Q: The target is a bacterial restriction alleviation protein of the Lar family.

Target sequence: MEIYEMIDLQDCPRCFGPSILEEEDHSYYVMCMDCGCQSAPFSFKNDEDRLDAARRTAELWNTGKVIYTGRTE

Starting antibody Fv, with heavy (HC) and light (LC) chains each numbered sequentially: VH: QVQLQESGPGLVKPSETLSLTCTVSGFLSKKSKWHWVRQAPGKGLEWLGVIELSGTTDYNTPFTSRLTISVDTSKNQFSLKLSSVTAADTAVYYCAREERYIFDHWGQGTLVTVSS VL: EIVLTQSPDFQSVTPKEKVTITCRASQSISRYFHWYQQKPDQSPKLLIKHANILVSGIPSRFSGSGSGTDFTLTINSLEAEDAATYYCQQSRDWPWTFGQGTKLEIK

Predicted complex (target, then binder):
């Protein structure tokens, strides 16, 4: 079962667009596909820590805590 | 990880039905979607359609009357049927996994030739 | 239907040079935009997702930019192995569509 299947994400707290869990540089964060807002990233050290990192960033997102409101550029 | 493999006859006669199966190794995610894409020799990529594990489908407009995509979760398989084929349907056919709006895994492709 | 128009159709390039390929969408597609590489007799391979996110395992000489309607793939220092056909693709609305392709050759 993939990590993104094990967490639930609310729609974007800013624009209500769809959101996805994204992995970059050994960290998970949530990103809005429409406006590009993001949650704070959480690092993982190994595969065993992946789910915890994903759940932590998802919790920030689902409670409306956006740290990056930028565009793709 | 996930691997996809297309299988089916490589030669189909005009007016008959082209039938292909994509076998998926690995976990069938409920959030993934499963697509068929084709590429005529020397041409670009053409999206054919998609199926979700629920059975929900969407088809590219030119194919709505001829194309059926189905899923058999007990066999980890997705199938394509394209009826009333002509030489214009000669192409390499790919199955692909969609992971949240992207094609992250592709089968190796299978050439289907429509010829008498 | 959303039409993607790539430019150029074909380019012959000297190794180590910078290459820019553009793709224009007929309507805004936000970040539902992706770049694929396809070498002869191979399946397409995802390079850049969501306009500008480099896929894990893809060399850092590749980058993507743009949002909305105008998108760019950049290869900063071309390697011989980068000879391929590049496709842009949108996943905003059904039917999903691809650009017509850009073929890169190495001199």
């Amino acid at each position: 079962m993939e990590i993104y299947e094990m967490i639930d994400l609310q729609d974007c707290p800013r624009c209500f667009g769809p959101s996805i869990l994204e992995e970059e540089d050994h960290s998970y964060y949530v990103m809005c596909m429409d406006c590009g807002c993001q949650s704070a990233p959480f690092s993982f050290k190994n595969d065993e820590d992946r789910l915890d990192a994903a759940r932590r960033t998802a919790e920030l997102w689902n409670t409306g805590k956006v740290i990056y409101t930028g565009r793709t550029e | 990880q996930v691997q996809l493999q297309e299988s089916g006859p490589g030669l189909v006669k005009p007016s008959e039905t082209l039938s292909l199966t994509c076998t998926v190794s690995g976990f069938l995610s409920k959030k993934s979607k499963w697509h068929w894409v084709r590429q005529a020799p020397g041409k670009g990529l053409e999206w054919l359609g998609v199926i979700e594990l629920s059975g929900t489908t969407d088809y590219n407009t030119p194919f709505t009357s001829r194309l059926t995509i189905s899923v058999d979760t007990s066999k980890n398989q997705f199938s394509l049927k394209l009826s009333s084929v002509t030489a214009a349907d000669t192409a390499v056919y790919y199955c692909a996994r969609e992971e949240r709006y992207i094609f992250d895994h592709w089968g190796q492709g299978t050439l289907v030739t429509v010829s008498s | 239907e959303i039409v993607l128009t790539q430019s150029p159709d074909f380019q012959s390039v000297t190794p180590k040079e910078k290459v820019t390929i553009t793709c224009r969408a007929s309507q805004s597609i936000s970040r539902y935009f992706h770049w694929y590489q396809q070498k002869p007799d191979q399946s397409p391979k995802l390079l850049i997702k969501h306009a500008n996110i480099l896929v894990s395992g893809i060399p850092s000489r590749f980058s993507g930019s743009g949002s909305g309607t105008d998108f760019t793939l950049t290869i900063n220092s071309l390697e011989a192995e980068d000879a391929a056909t590049y496709y842009c693709q949108q996943s905003r609305d059904w039917p999903w569509t691809f650009g017509q392709g850009t073929k890169l050759e190495i001199k």

A: All structures and binding outcomes here come from predictions, not measurements.

Q: What does LC R31->F do in CDR-L1?

A: It is predicted to be advantageous and becomes the baseline. The arginine rests against target M31. The phenylalanine lies against target M33 and G36, with a backbone hydrogen bond to M33, and LC S30 gains contact with target D34. An aromatic ring probably suits this methionine-rich patch better than a charge does.

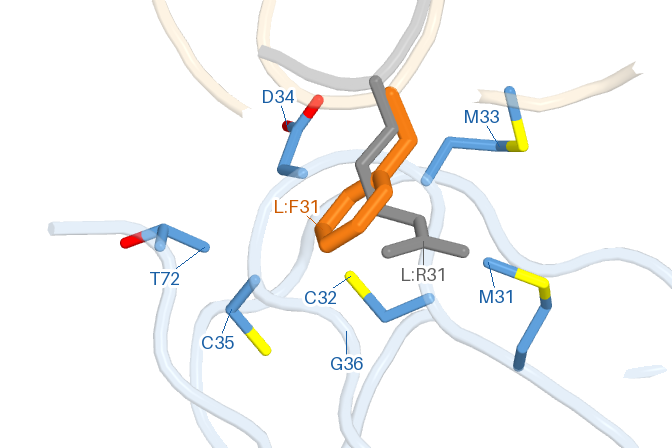
LC R31->F beside target M31, M33 and G36, with the old side chain gray, the new one orange and target residues blue. Only one of the repeated predictions is pictured each time, with dashes for its possible hydrogen bonds; the description keeps to bonds found in a majority of the models.

Q: And HC S29->G, in CDR-H1?

A: The modelled interaction gets stronger, so the mutation is kept. Serine hydrogen-bonds to target E5, which glycine only grazes, but the HC K30 backbone now bonds to E5. Glycine may let the loop settle into a more favorable shape.

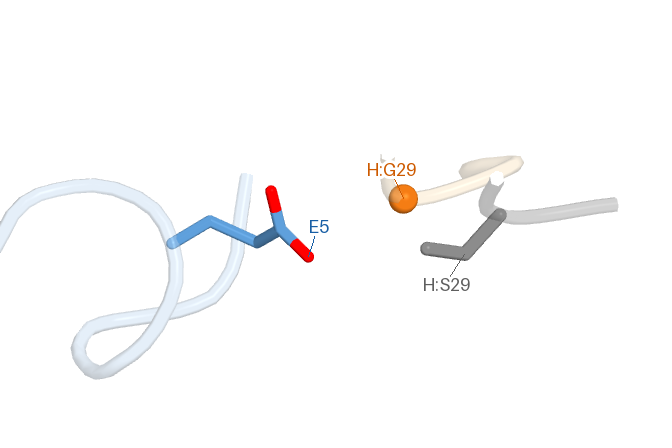
HC S29->G beside target E5.

Q: What about HC F27->N in CDR-H1 with HC E99->T in CDR-H3?

A: The pair is predicted to be tolerated, with no clear gain, and the baseline stays. Asparagine gives up the phenylalanine's contacts with target M1 and E5. Threonine still touches target Y4, but lacks both the glutamate's hydrogen bond to it and the like charge near target E2. The HC K31 backbone bond to target E5 and the HC R100 salt bridge to target E22 also go. Reduced repulsion may offset these losses.

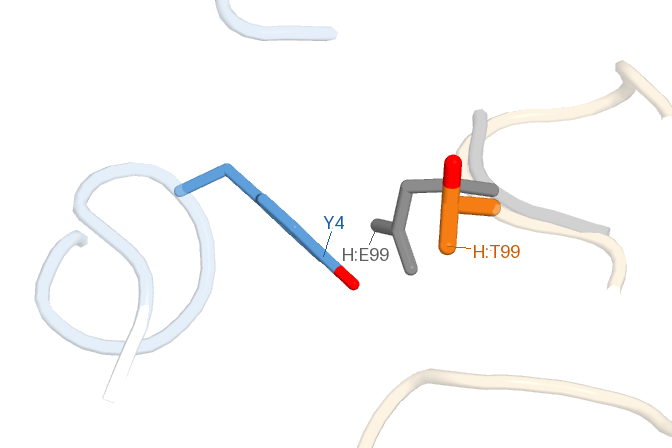
HC E99->T beside target Y4.

Q: How does LC I53->E fare in CDR-L2?

A: It scores below the baseline and is dropped. Isoleucine lies against target E22 and E24. Glutamate gains a hydrogen bond to target Y29 but brings negative charge close to E22, which probably costs more than the bond returns.

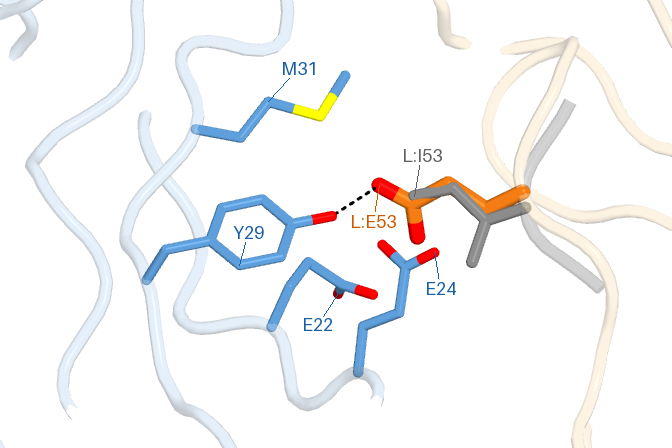
LC I53->E among target E22, E24, Y29 and M31.

Q: Suppose LC I53->K comes together with HC E99->L?

A: This mutant is predicted to bind more tightly, and both mutations join the baseline. Lysine hydrogen-bonds to target Y29, as glutamate does, but also forms a salt bridge with target E24. Leucine stays against target Y4 without placing an acid near target E2.

Elsewhere, HC Y101 reaches target P18, LC Y32 settles against target D34 and LC H50 bonds to target E22, while HC S32 loses a bond to target Y4. Both mutations plausibly suit an acidic surface, but neither can be credited alone.

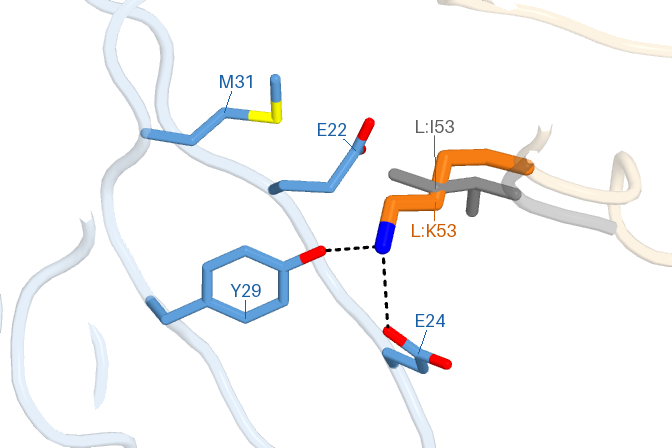
LC I53->K among target E22, E24, Y29 and M31.

Q: What happens with LC Y32->H in CDR-L1?

A: It is a far poorer predicted binder, so tyrosine stays. Histidine keeps the contact with target M33 and the hydrogen bond to D34, and touches P18, but no longer lies against D34. HC R100 loses target I20 and E22, and LC F31 loses target G36. The larger ring may help seat the surrounding loops.

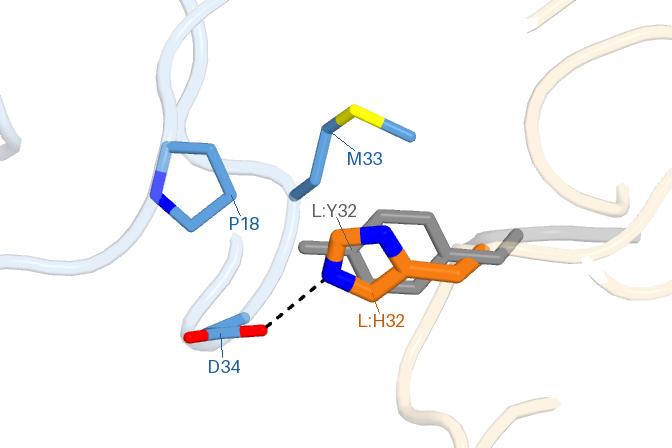
LC Y32->H beside target P18, M33 and D34.

Q: And HC K31->Y in CDR-H1?

A: The modelled interaction gets much weaker, and the baseline holds. Lysine bonds to the backbone of target Y4 and I7 and forms a salt bridge with D8. Tyrosine rests on target Y4 and E5 and hydrogen-bonds to D8, but apparently cannot replace a charged group that engages several oxygens at once. HC R100 also loses its bonds to target L21 and E22.

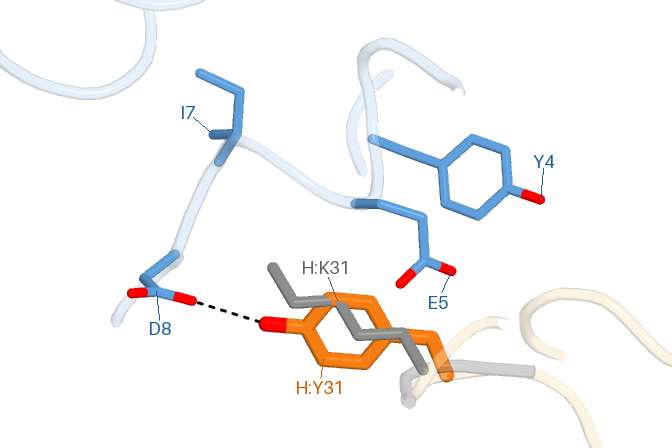
HC K31->Y beside target Y4, E5, I7 and D8.

Q: What does LC S30->D do in CDR-L1?

A: It scores far below the baseline and is set aside. Serine sits against target D34, so an aspartate there might be repelled. That remains an inference, since this mutant cannot be placed reliably on the target.

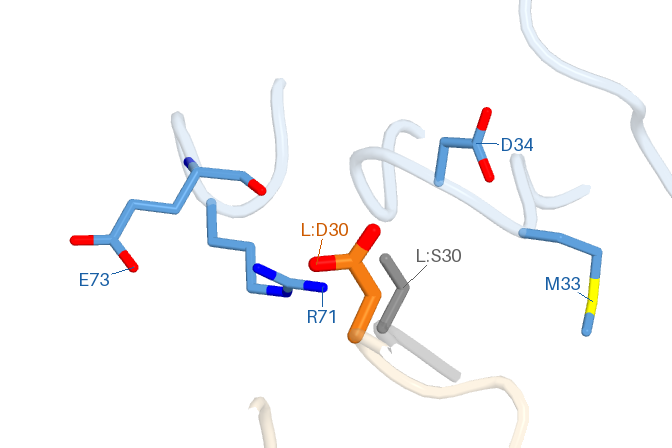
LC S30->D laid onto the baseline pose, near target M33, D34, R71 and E73.

Q: How about LC Y32->A?

A: It is predicted to bind much more weakly and is not kept. Alanine only brushes target M33 and loses the tyrosine's hold on D34. LC F31 also stops resting on target M33. As with histidine, a smaller side chain seems to leave its neighbor less well supported.

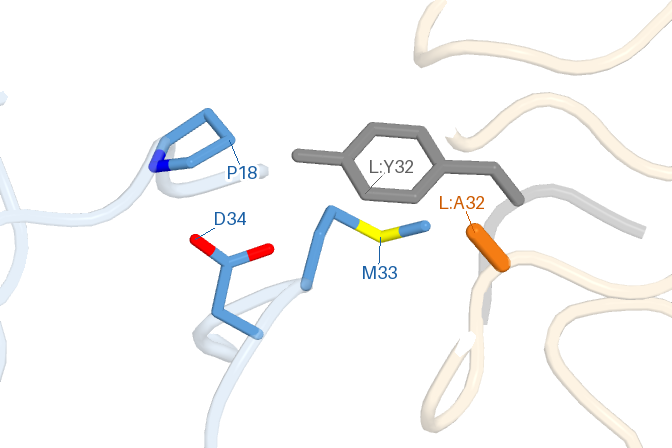
LC Y32->A beside target P18, M33 and D34.

Q: What if serine returns, through HC G29->S?

A: That is predicted to be strongly damaging, so glycine remains. Serine touches and hydrogen-bonds to target E5, but the backbones of HC K30 and HC K31 both lose their bonds to it. The swap in either direction suggests that backbone bonding matters more here than the serine's own bond.

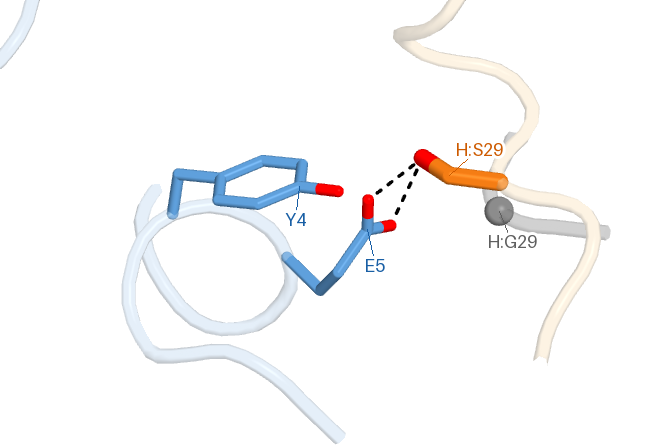
HC G29->S beside target Y4 and E5.

Q: How does LC F31->N compare?

A: It is a much poorer predicted binder, leaving the baseline unchanged. In the baseline, phenylalanine contacts target M31, M33, G36 and R71. A small polar asparagine probably cannot cover that patch, though there is no dependable model of its contacts.

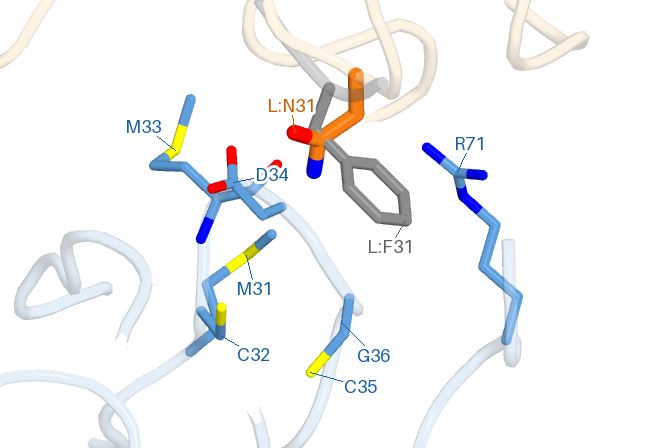
LC F31->N laid onto the baseline pose, near target M31, M33, G36 and R71.

Q: And HC K31->Y combined with HC R97->K in CDR-H3?

A: This mutant scores far below the baseline, and neither mutation is kept. Tyrosine again hydrogen-bonds to target D8 without reproducing the lysine's network. At HC 97, arginine's salt bridge with target E2 disappears, and the shorter lysine finds no lasting partner. HC R100 trades its bonds to target L21 and E22 for one to the S19 backbone. Since HC K31->Y is already very damaging in the predictions, the share due to HC R97->K is unclear.

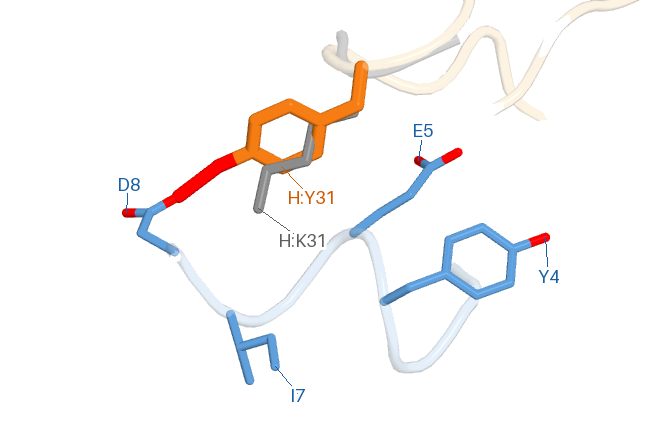
HC K31->Y in the double mutant, beside target Y4, E5, I7 and D8.

Q: What about LC F31->N with the framework mutation LC K49->H?

A: Predicted binding is much weaker, so the baseline stands. The pair removes the ring on the methionine patch and the lysine that pairs with target E22, and no trustworthy bound arrangement emerges. LC F31->N does similar harm alone, so the histidine's effect cannot be read.

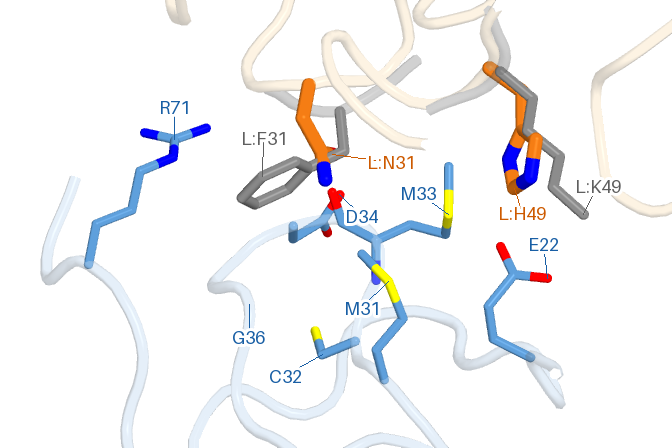
LC F31->N and LC K49->H laid onto the baseline pose, near target E22, M31, M33 and G36.

Q: What does LC K49->R do on its own?

A: It is predicted to be very damaging, and lysine stays. Arginine preserves the salt bridge with target E22, but HC R100 loses its own bridge to that residue, and LC Y32 no longer rests on target D34. The bulkier group may crowd a shared site, though the contacts do not fully explain so large a drop.

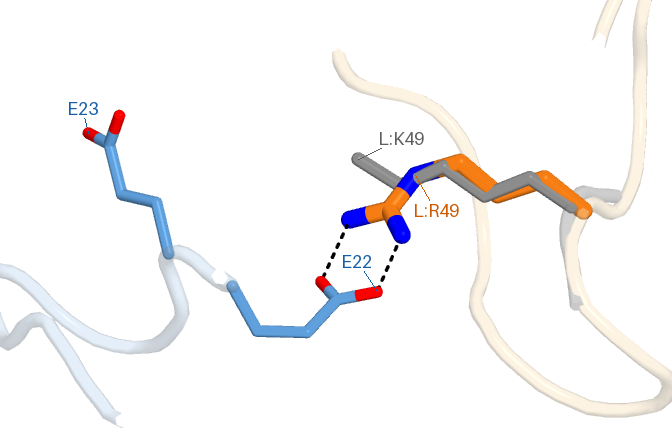
LC K49->R beside target E22 and E23.

Q: And LC F31->D with LC K53->Y?

A: The modelled interaction gets far weaker, and the pair is dropped. Aspartate puts a charge where the ring meets the target's methionines, and tyrosine cannot form the lysine's salt bridge with target E24. Either could matter, but the mutant's placement is too uncertain to show new contacts.

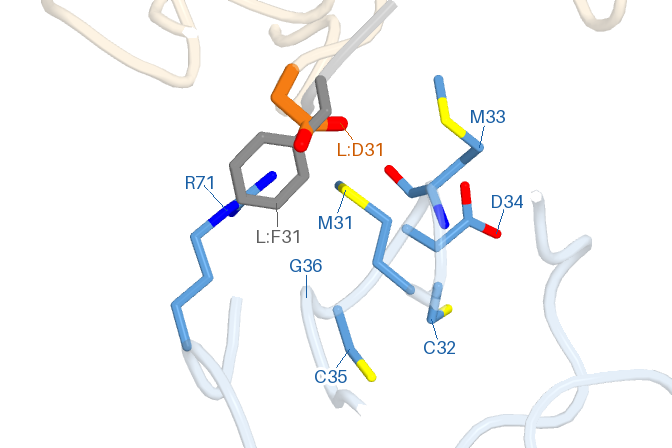
LC F31->D laid onto the baseline pose, near target M31, M33, D34 and R71.

Q: Which design ranks highest overall?

A: The one carrying HC S29->G, HC E99->L, LC R31->F and LC I53->K. It is a far better predicted binder than the start, with moderate confidence in its modelled interface.

Its sequence: VH: QVQLQESGPGLVKPSETLSLTCTVSGFLGKKSKWHWVRQAPGKGLEWLGVIELSGTTDYNTPFTSRLTISVDTSKNQFSLKLSSVTAADTAVYYCARELRYIFDHWGQGTLVTVSS VL: EIVLTQSPDFQSVTPKEKVTITCRASQSISFYFHWYQQKPDQSPKLLIKHANKLVSGIPSRFSGSGSGTDFTLTINSLEAEDAATYYCQQSRDWPWTFGQGTKLEIK

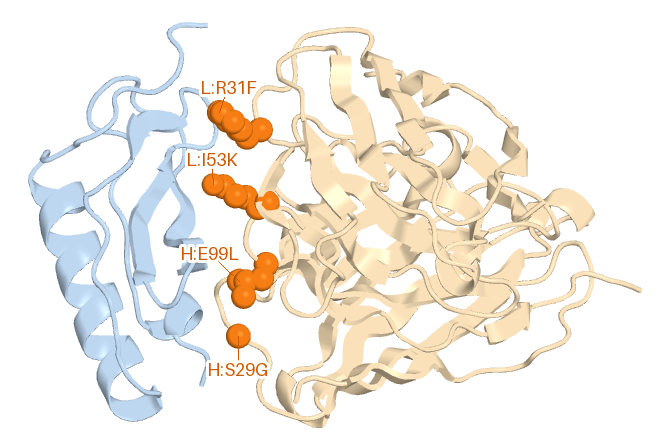
The whole final complex, with the target pale blue, the binder pale orange and side chains that differ from the start as orange spheres.

Q: What does this target want from a binder?

A: The predictions favor aromatic rings around target M33, supplied by LC F31, LC Y32 and HC Y101. They also favor positive charges facing the target's acids: HC K31 at D8, HC R97 at E2, HC R100 and LC K49 at E22, and LC K53 at E24. Glycine at HC 29 appears to help the neighboring backbone reach target E5. Leucine at HC 99 fits against target Y4, though its benefit is seen only together with LC K53.

They disfavor acids at LC 30 and LC 53, small polar residues at LC 31, smaller side chains at LC 32, serine at HC 29 and tyrosine at HC 31. Shape appears to count alongside charge, since even arginine is a poor predicted substitute for LC K49.